The target is a CHRD domain-containing protein from Chitinophagaceae.

Target sequence: MRKQFQQTAFLLGITIALASCSKYSNEMTENQSRLSEKQNEFSATMPASQSSDDVIVFTQVVQLEGSQEVPAVDTDTKGIAILRVSKSKKLYSKIIIQKLADGDALRFAHVHMGARGANGPVRIGLADNASQFGINRTIQLTDAQFTLLTEGACYVNAHSNFSPGGIVRGQIR

Starting minibinder: QNYNFSDEELKALVEIYQKINDGTIDKLDPSILNKYNDDSFKSLVKFFKDDPEAYEIFIEYVAQKSPELLEIALQ

In silico complex, binder last:
């Protein structure tokens, strides 16, 4: 409806967060139970209101750093990738970059296929421009993208004008 | 959104978040919070506010394991 409704729900989520131990335990024990009252409290803290079929089945939080690029990039730039994938193969992603050099600009963030210490092709677009960094995005994965992200050797990186091949990288597997 | 964590603070943040996601934060030694000074701890709290589920779990962890930091966290 309005931004204020979203902000109010966020603040209510904070209040519920102070009782989070029991809520978290209830989620773990009640995945097979589908009572919407508990799902209502729980869904106020999830990025999207989802049915019980759309439970999160994969999570990854990785540090993004220049030393993981191949070859390594000497930079003060660093970041975090937050990835969550649902049973219906929706990816919820947020890419946060800090200490970008003066005059540099963010361009892209991707999941690439590739083992640690190797470069590989782009497989999943996470950010297509600078405005898509620092926000939650929802991306529908293909079956191949889901399999790569949850089982395969892959990494996240961000690309910038000064480092078009990648400025910071975080290996997933 | 404009954060300035040190390398050690960022590494600690990632570990905390991973323990939240894995459901094992109650086993995390609270000395990890000693990586932060008061200002960077406020930034850590702000970081988690963008994910209400993670924030709820993180605040409960602070309240249980490092209650002296709870006043700072709730500012």
């Amino acid at each position: 409806m309005r931004k204020q409704f979203q902000q109010t729900a966020f603040l209510l989520g904070i209040t519920i967060a102070l009782a989070s131990c029991s809520k978290y335990s209830n989620e773990m024990t009640e995945n097979q139970s589908r009572l919407s009252e508990k799902q209502n409290e729980f869904s106020a803290t999830m990025p999207a209101s989802q049915s019980s079929d759309d439970v999160i089945v994969f999570t990854q939080v990785v540090q993004l750093e220049g030393s993981q690029e191949v070859p390594a990039v000497d930079t003060d730039t660093k970041g975090i990738a937050i990835l969550r994938v649902s049973k219906s193969k929706k990816l919820y992603s947020k890419i946060i970059i800090q200490k970008l050099a003066d005059g540099d600009a963010l361009r892209f963030a991707h999941v690439h296929m590739g083992a640690r210490g190797a470069n590989g092709p782009v497989r999943i677009g996470l950010a297509d421009n600078a405005s898509q960094f620092g926000i939650n995005r929802t991306i529908q994965l293909t079956d191949a993208q889901f399999t790569l992200l949850t089982e395969g050797a892959c990494y996240v990186n961000a690309h910038s004008n000064f480092s078009p091949g990648g400025i910071v990288r975080g290996q997933i597997r | 959104q404009n954060y300035n964590f040190s390398d050690e603070e960022l590494k600690a943040l990632v570990e905390i978040y991973q323990k939240i996601n894995d459901g094992t934060i109650d086993k995390l030694d609270p000395s990890i919070l000693n990586k932060y000074n008061d200002d960077s701890f406020k930034s850590l709290v702000k970081f988690f506010k963008d994910d209400p589920e993670a924030y709820e779990i993180f605040i409960e962890y602070v309240a249980q394991k490092s209650p002296e930091l709870l006043e700072i966290a709730l500012q």

Everything said here about structures and binding comes from computational prediction, not from measurement.

## Trial 1: E56F

E56F, in binder helix 4, leaves predicted affinity about the same. The glutamate has no steady partner, whereas the phenylalanine lies against target Q39. As the pose shifts, binder F5 packs against target Q98, but binder K49 approaches the like-charged target K38, which may offset the added packing. The starting design remains the reference, the best design so far and the basis for the next mutation.

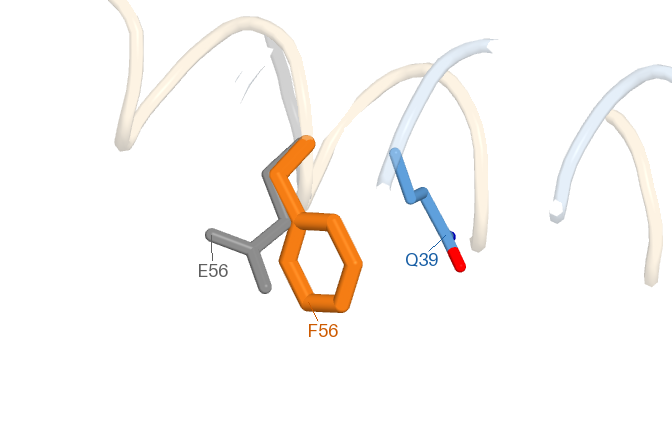
E56F near target Q39, with the old binder laid onto the new pose; the old side chain is gray, the new one orange and target residues blue. Only one of the repeated predictions is pictured each time, with dashes for its possible hydrogen bonds; a bond that most other predictions lack is treated as absent in the text.

## Trial 2: I59F

I59F, also in helix 4, is predicted to weaken binding. The isoleucine makes no lasting target contact, and the variant cannot be placed reliably, so contacts do not explain the loss. The larger ring may fit poorly among the binder's own helices.

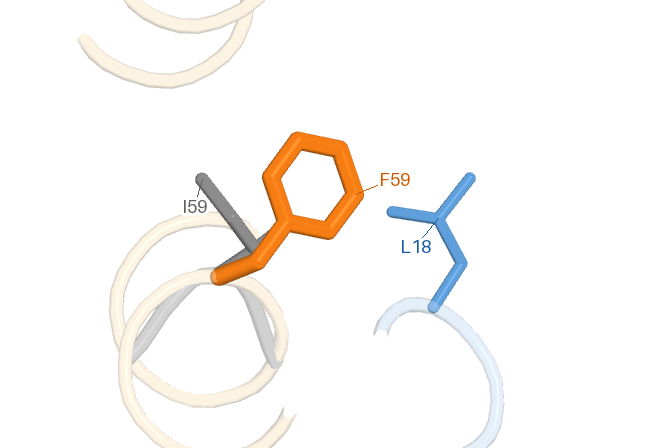
I59F and target L18, with the variant laid onto the earlier pose.

## Trial 3: K49T

With K49T in helix 3, predicted affinity is essentially unchanged. Threonine meets target F42 where lysine had no steady partner, and a shift brings binder D50 against target K94 and binder I59 against target L35. The extra contacts bring no evident benefit, and the mutation is dropped.

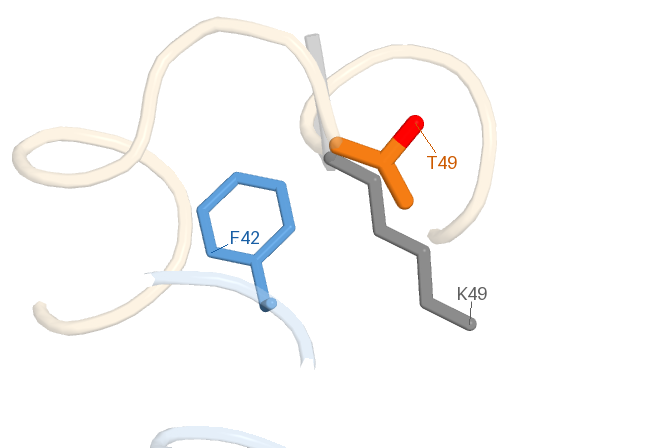
K49T and target F42, with the old binder laid onto the new pose.

## Trial 4: F5M, K49P and E56M

Together, F5M, K49P and E56M are computed to be strongly unfavorable. Of the original residues, only F5 in the binder's N-terminal loop engages the target, through a backbone hydrogen bond to Q98. The variant has no dependable pose. Proline could distort helix 3, but its effect cannot be separated from those of the methionines.

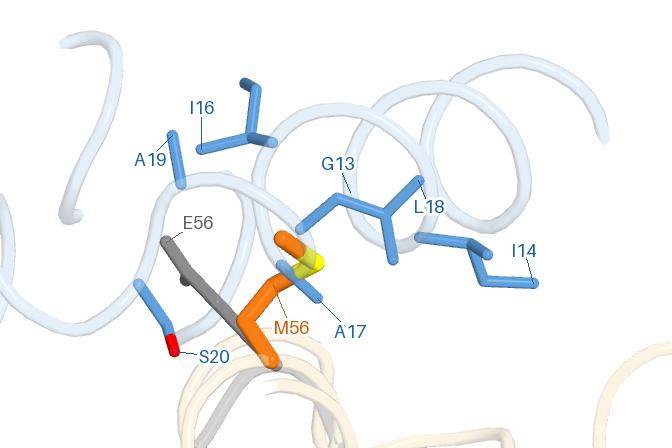
E56M with target G13, I14 and I16 through S20, with the variant laid onto the earlier pose.

## Trial 5: P52F

Predicted affinity decreases with P52F. This proline begins helix 4 and has no stable target contact, and the variant's placement is uncertain. Proline often suits the first turn of a helix, so the cost may lie in the binder's own structure.

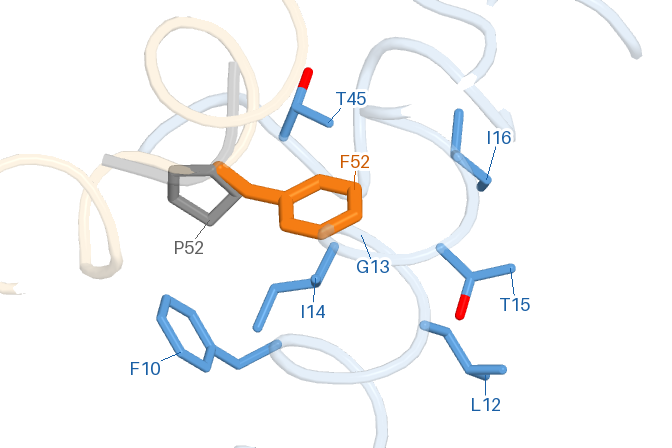
P52F with target F10, L12 through I16 and T45, with the variant laid onto the earlier pose.

## Trial 6: F47Y

F47Y, in helix 3, is expected to reduce affinity sharply. The phenylalanine rests on a hydrophobic patch formed by I80, I82 and I96 on the target's strands, and with tyrosine no convincing pose emerges. The patch probably offers the added hydroxyl no hydrogen bond to make up for lost water. The reference is still the starting design.

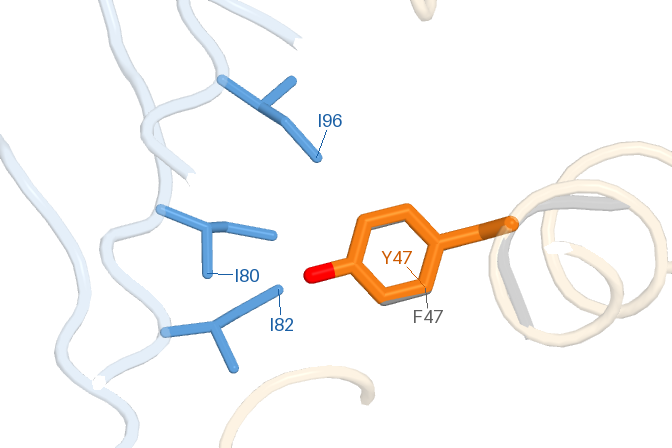
F47Y with target I80, I82 and I96, with the variant laid onto the earlier pose.

## Trial 7: Y3F and D22L

The pair Y3F and D22L is predicted to strengthen binding greatly. In the binder's loop, Y3 lay against target I96, while F3 only grazes target Q98. In helix 1, L22 packs against target T59, where aspartate had no steady contact. The pose shifts, and binder Q18 now hydrogen bonds to the backbone of target T59 and lies along Q60 and V61.

Closer engagement of helix 1 with this strand may explain the gain, though neither mutation can be credited alone. Both enter the new reference.

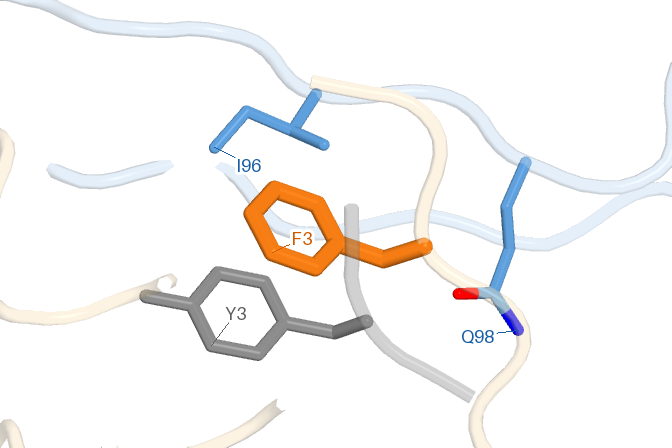
Y3F with target I96 and Q98.

## Trial 8: Q18N

Shortening a helix 1 side chain with Q18N increases predicted affinity. Glutamine hydrogen bonds to the backbone of target T59 and V61 and touches Q60 and V61, while asparagine keeps only the bond and packing at V61. In the shifted pose, binder L10 reaches target G79, binder L13 leaves target I80, and binder N21 loses its hydrogen bond to target T59.

The shorter amide may hold the strand at a lower cost in flexibility, despite its narrower reach. N18 is carried forward.

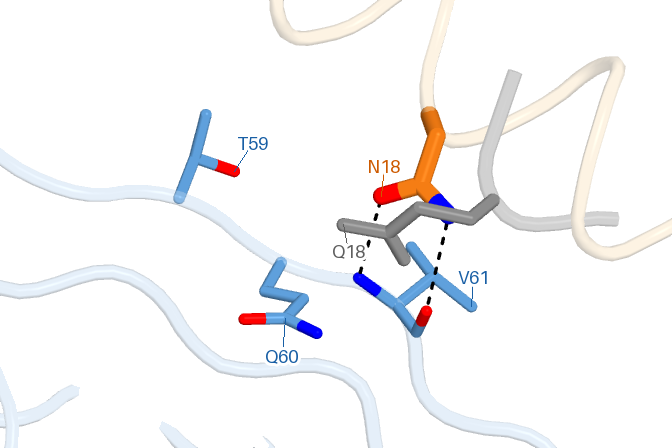
Q18N with target T59, Q60 and V61.

## Trial 9: V14A and L22D

Combining V14A and L22D in helix 1 is predicted to destabilize the complex severely. Valine sits against target V61 and Q63, whereas alanine only brushes V61 and I80, and D22 gives up the contact with target T59. Binder L10 also slips off target I80. New hydrogen bonds from binder D7 and Y17 to target Q63 and R84, respectively, and packing of binder L13 on target I80 apparently fail to compensate.

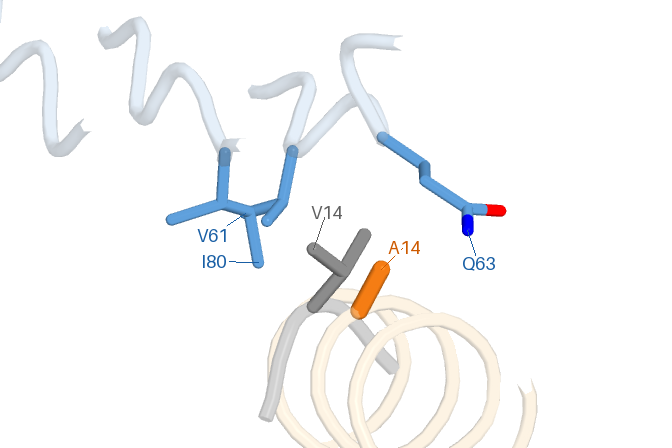
V14A with target V61, Q63 and I80.

## Trial 10: V14A, L22D and A63K

When V14A and L22D are joined by A63K, predicted affinity again falls far below the reference. A14 touches target V61 but not Q63, D22 has no steady partner, and binder L13 again replaces L10 on target I80. Binder position 63, in helix 4, makes no lasting contact as either residue, and the lysine brings no rescue.

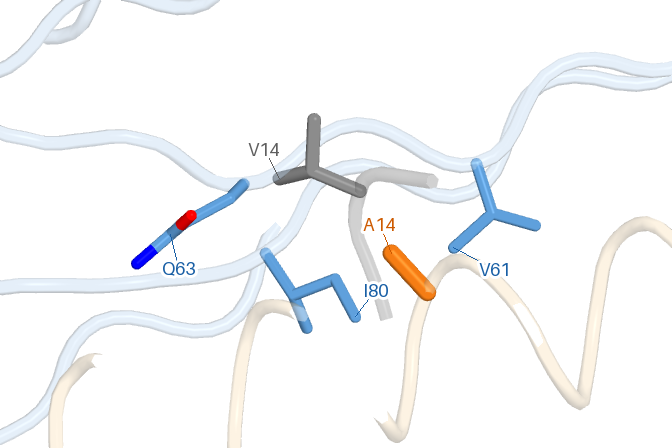
V14A beside target V61, Q63 and I80.

## Trial 11: V14A

On its own, V14A is computed to be highly unfavorable. Packing against target V61 and Q63 dwindles to glancing contact with those residues and I80, and the pose shifts. Valine's branched side chain seems to fill a space that a methyl group cannot. This mutation alone could account for the two preceding losses, so they say little about L22D.

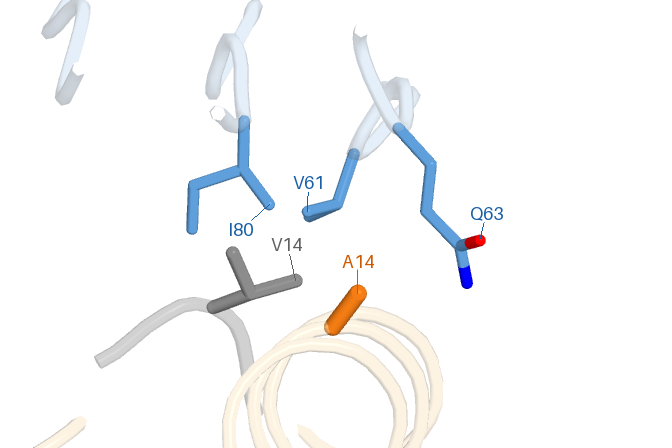
V14A and the target residues V61, Q63 and I80.

## Trial 12: Y17W

A large drop in predicted affinity follows Y17W in helix 1. Both rings contact target V61 and I82, but the tryptophan variant adopts a different pose. The unchanged partners do not explain the loss; perhaps the bulkier indole fits only by displacing the helix.

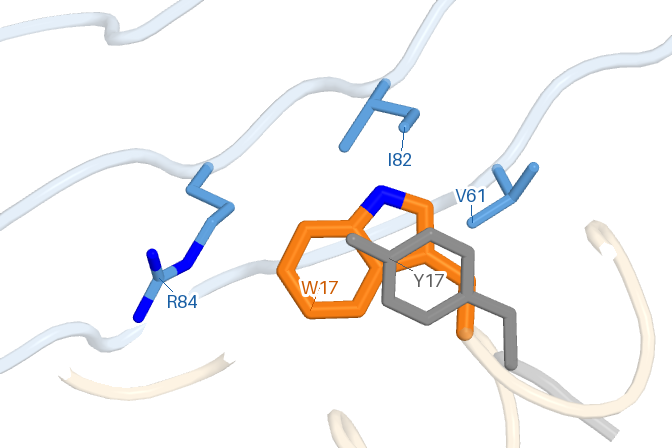
Y17W with target V61, I82 and R84.

## Trial 13: S6D and L10E

S6D with L10E is expected to reduce affinity greatly. Binder S6, in the loop, only skims target K78, while L10 in helix 1 covers K78, G79 and I80. The variant finds no reliable pose. Acidic residues might look attractive beside a lysine, but a charge on leucine's nonpolar seat is a likely problem, although L10E is not tested alone.

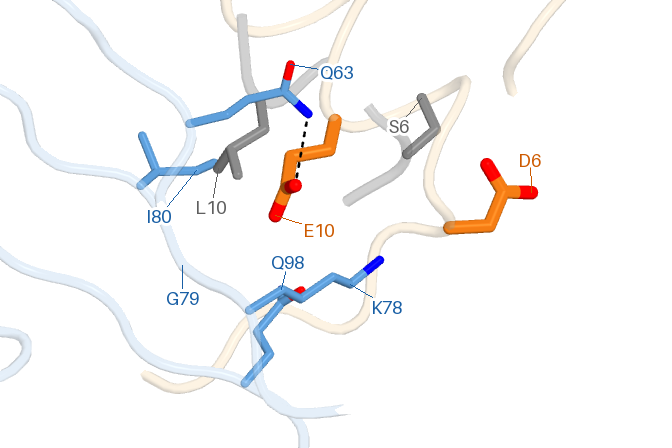
L10E and S6D with target Q63, K78, G79, I80 and Q98.

## Trial 14: V14S and N18Q

V14S and N18Q together are predicted to weaken binding markedly. Serine trades valine's packing for a hydrogen bond to target Q63, and Q18 keeps the contacts with target V61 while adding Q60. The shift also brings binder F5 against target Q98, and binder D7 against target K78 and into a salt bridge with K99.

The result agrees with the single mutations, in which shrinking residue 14 and having glutamine at 18 are each less favorable. The reference remains the design from trial 8.

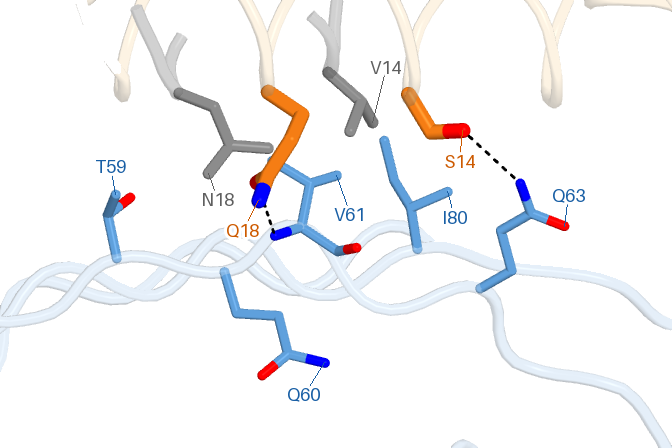
V14S and N18Q with target T59, Q60, V61, Q63 and I80.

## Trial 15: N2E, L22D and A63K

The combination of N2E, L22D and A63K is predicted to stabilize the complex. Binder positions 2 and 63 have no steady target contact before or after, and D22 loses leucine's packing on target T59. The pose is different, and these local contacts do not explain the gain. Leucine at 22 is evidently dispensable in this setting, where V14 is intact. All three mutations pass into the reference.

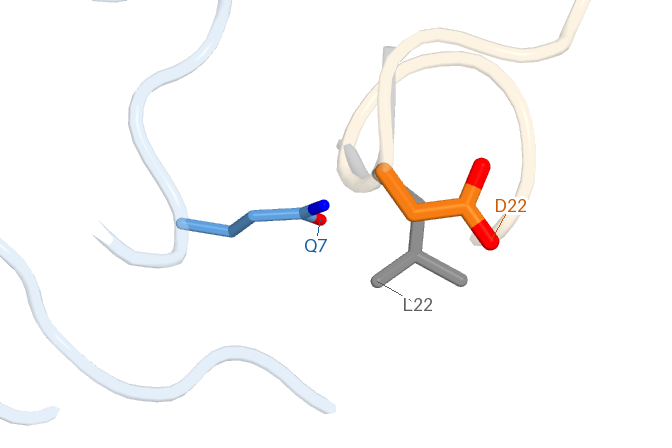
L22D and target Q7, with the old binder laid onto the new pose.

## Trial 16: E53R and E60D

Predicted affinity decreases steeply with E53R and E60D in helix 4. Binder E53 rests against target Q39, which arginine hardly reaches in the altered pose, and binder position 60 has no steady contact either way. The charge reversal or aspartate's lower helix propensity could be responsible, but the trial does not distinguish them.

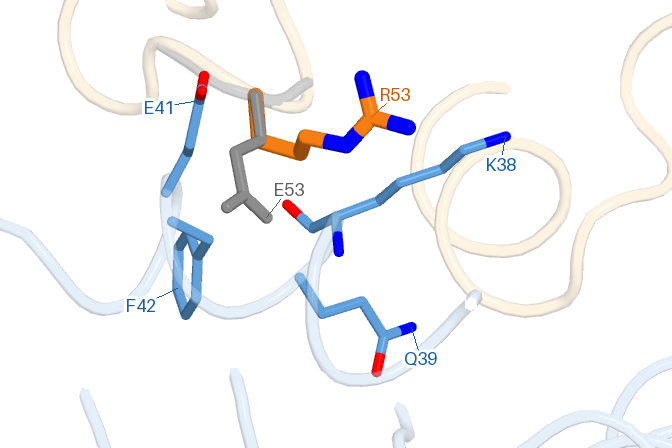
E53R with target K38, Q39, E41 and F42, with the old binder laid onto the new pose.

## Trial 17: N18V

N18V is computed to be very unfavorable. Valine still touches target V61, but its side chain cannot make asparagine's hydrogen bond to that residue's backbone, and the binder settles differently. This suggests that the exposed strand backbone needs a polar partner here as well as packing.

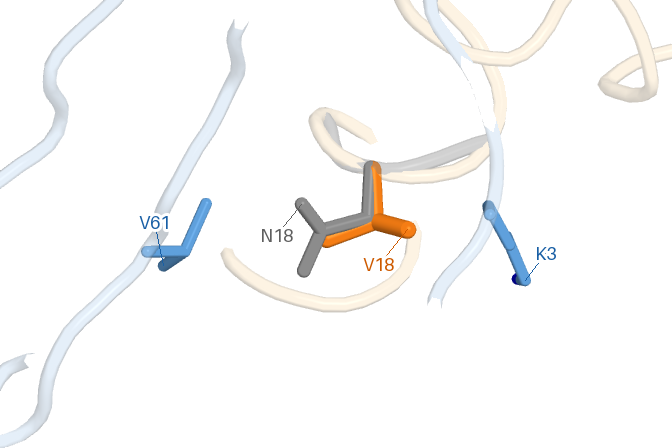
N18V with target K3 and V61, with the old binder laid onto the new pose.

## Trial 18: F3W, N18D and I20L

Introducing F3W, N18D and I20L is expected to reduce affinity by a wide margin. Where F3 only grazed target Q98, W3 lies on I96 and hydrogen bonds to the backbone of G134. L20 brushes target R84, whereas I20 had no steady partner. D18 stays against target V61 but loses the hydrogen bond.

As the pose shifts, binder F47 gains contacts with target I82 and K94, while binder D7, V14 and Y17 lose contacts with target Q63, V62 and R84, respectively. Aspartate's lack of a side-chain donor is a plausible cause, consistent with N18V, but it is not isolated. None of these mutations is kept.

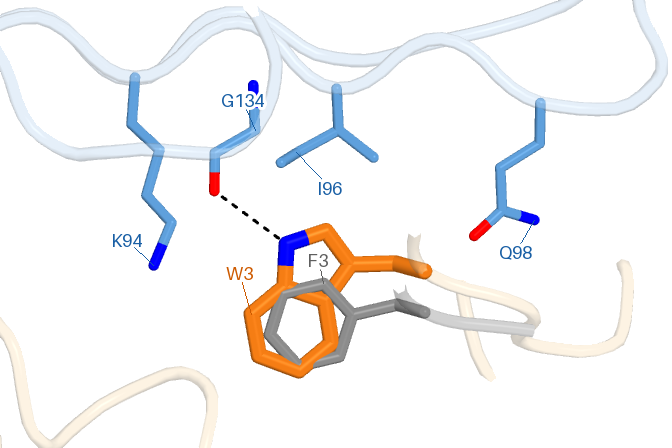
F3W with target K94, I96, Q98 and G134, with the old binder laid onto the new pose.

## The resulting design

The best design overall comes from trial 15: QEFNFSDEELKALVEIYNKINDGTIDKLDPSILNKYNDDSFKSLVKFFKDDPEAYEIFIEYVKQKSPELLEIALQ

It differs from the start by N2E, Y3F, Q18N and A63K, with position 22 back to aspartate. Its predicted affinity is far higher than that of the starting design, and its interface is modelled with confidence.

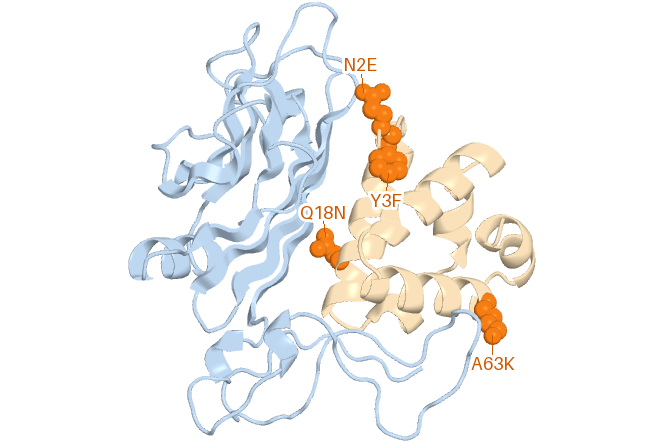
The whole final complex, with the target pale blue, the binder pale orange and side chains that differ from the start as orange spheres.

## What the target wants

The predictions favor a helix that lays closely fitting hydrophobic side chains across the target's strands. Binder L10 and L13 cover target I80, V14 sits on target V61, V62 and Q63, and Y17 spans target V61 and I82 while hydrogen bonding to R84. From helix 3, F47 extends the patch over target I80 and I96. At binder position 18, the preference is for a short amide that can donate a hydrogen bond to the backbone of target V61, with asparagine ahead of glutamine and far ahead of valine.

Around this core, binder D7, D50 and D51 form salt bridges with target K78, K94 and R84, respectively, and binder F5 makes a backbone hydrogen bond to target Q98, though no trial isolates these contributions.

The predictions argue against shrinking binder V14, enlarging Y17 to tryptophan, adding a hydroxyl to F47, removing the donor at 18, or putting phenylalanine at 52 or 59. Combined mutations also cast doubt on a charge at 10, proline at 49 and arginine at 53. Extra contacts from positions 49 and 56 bring no computed gain, so preserving the fit of helix 1 and F47 comes first.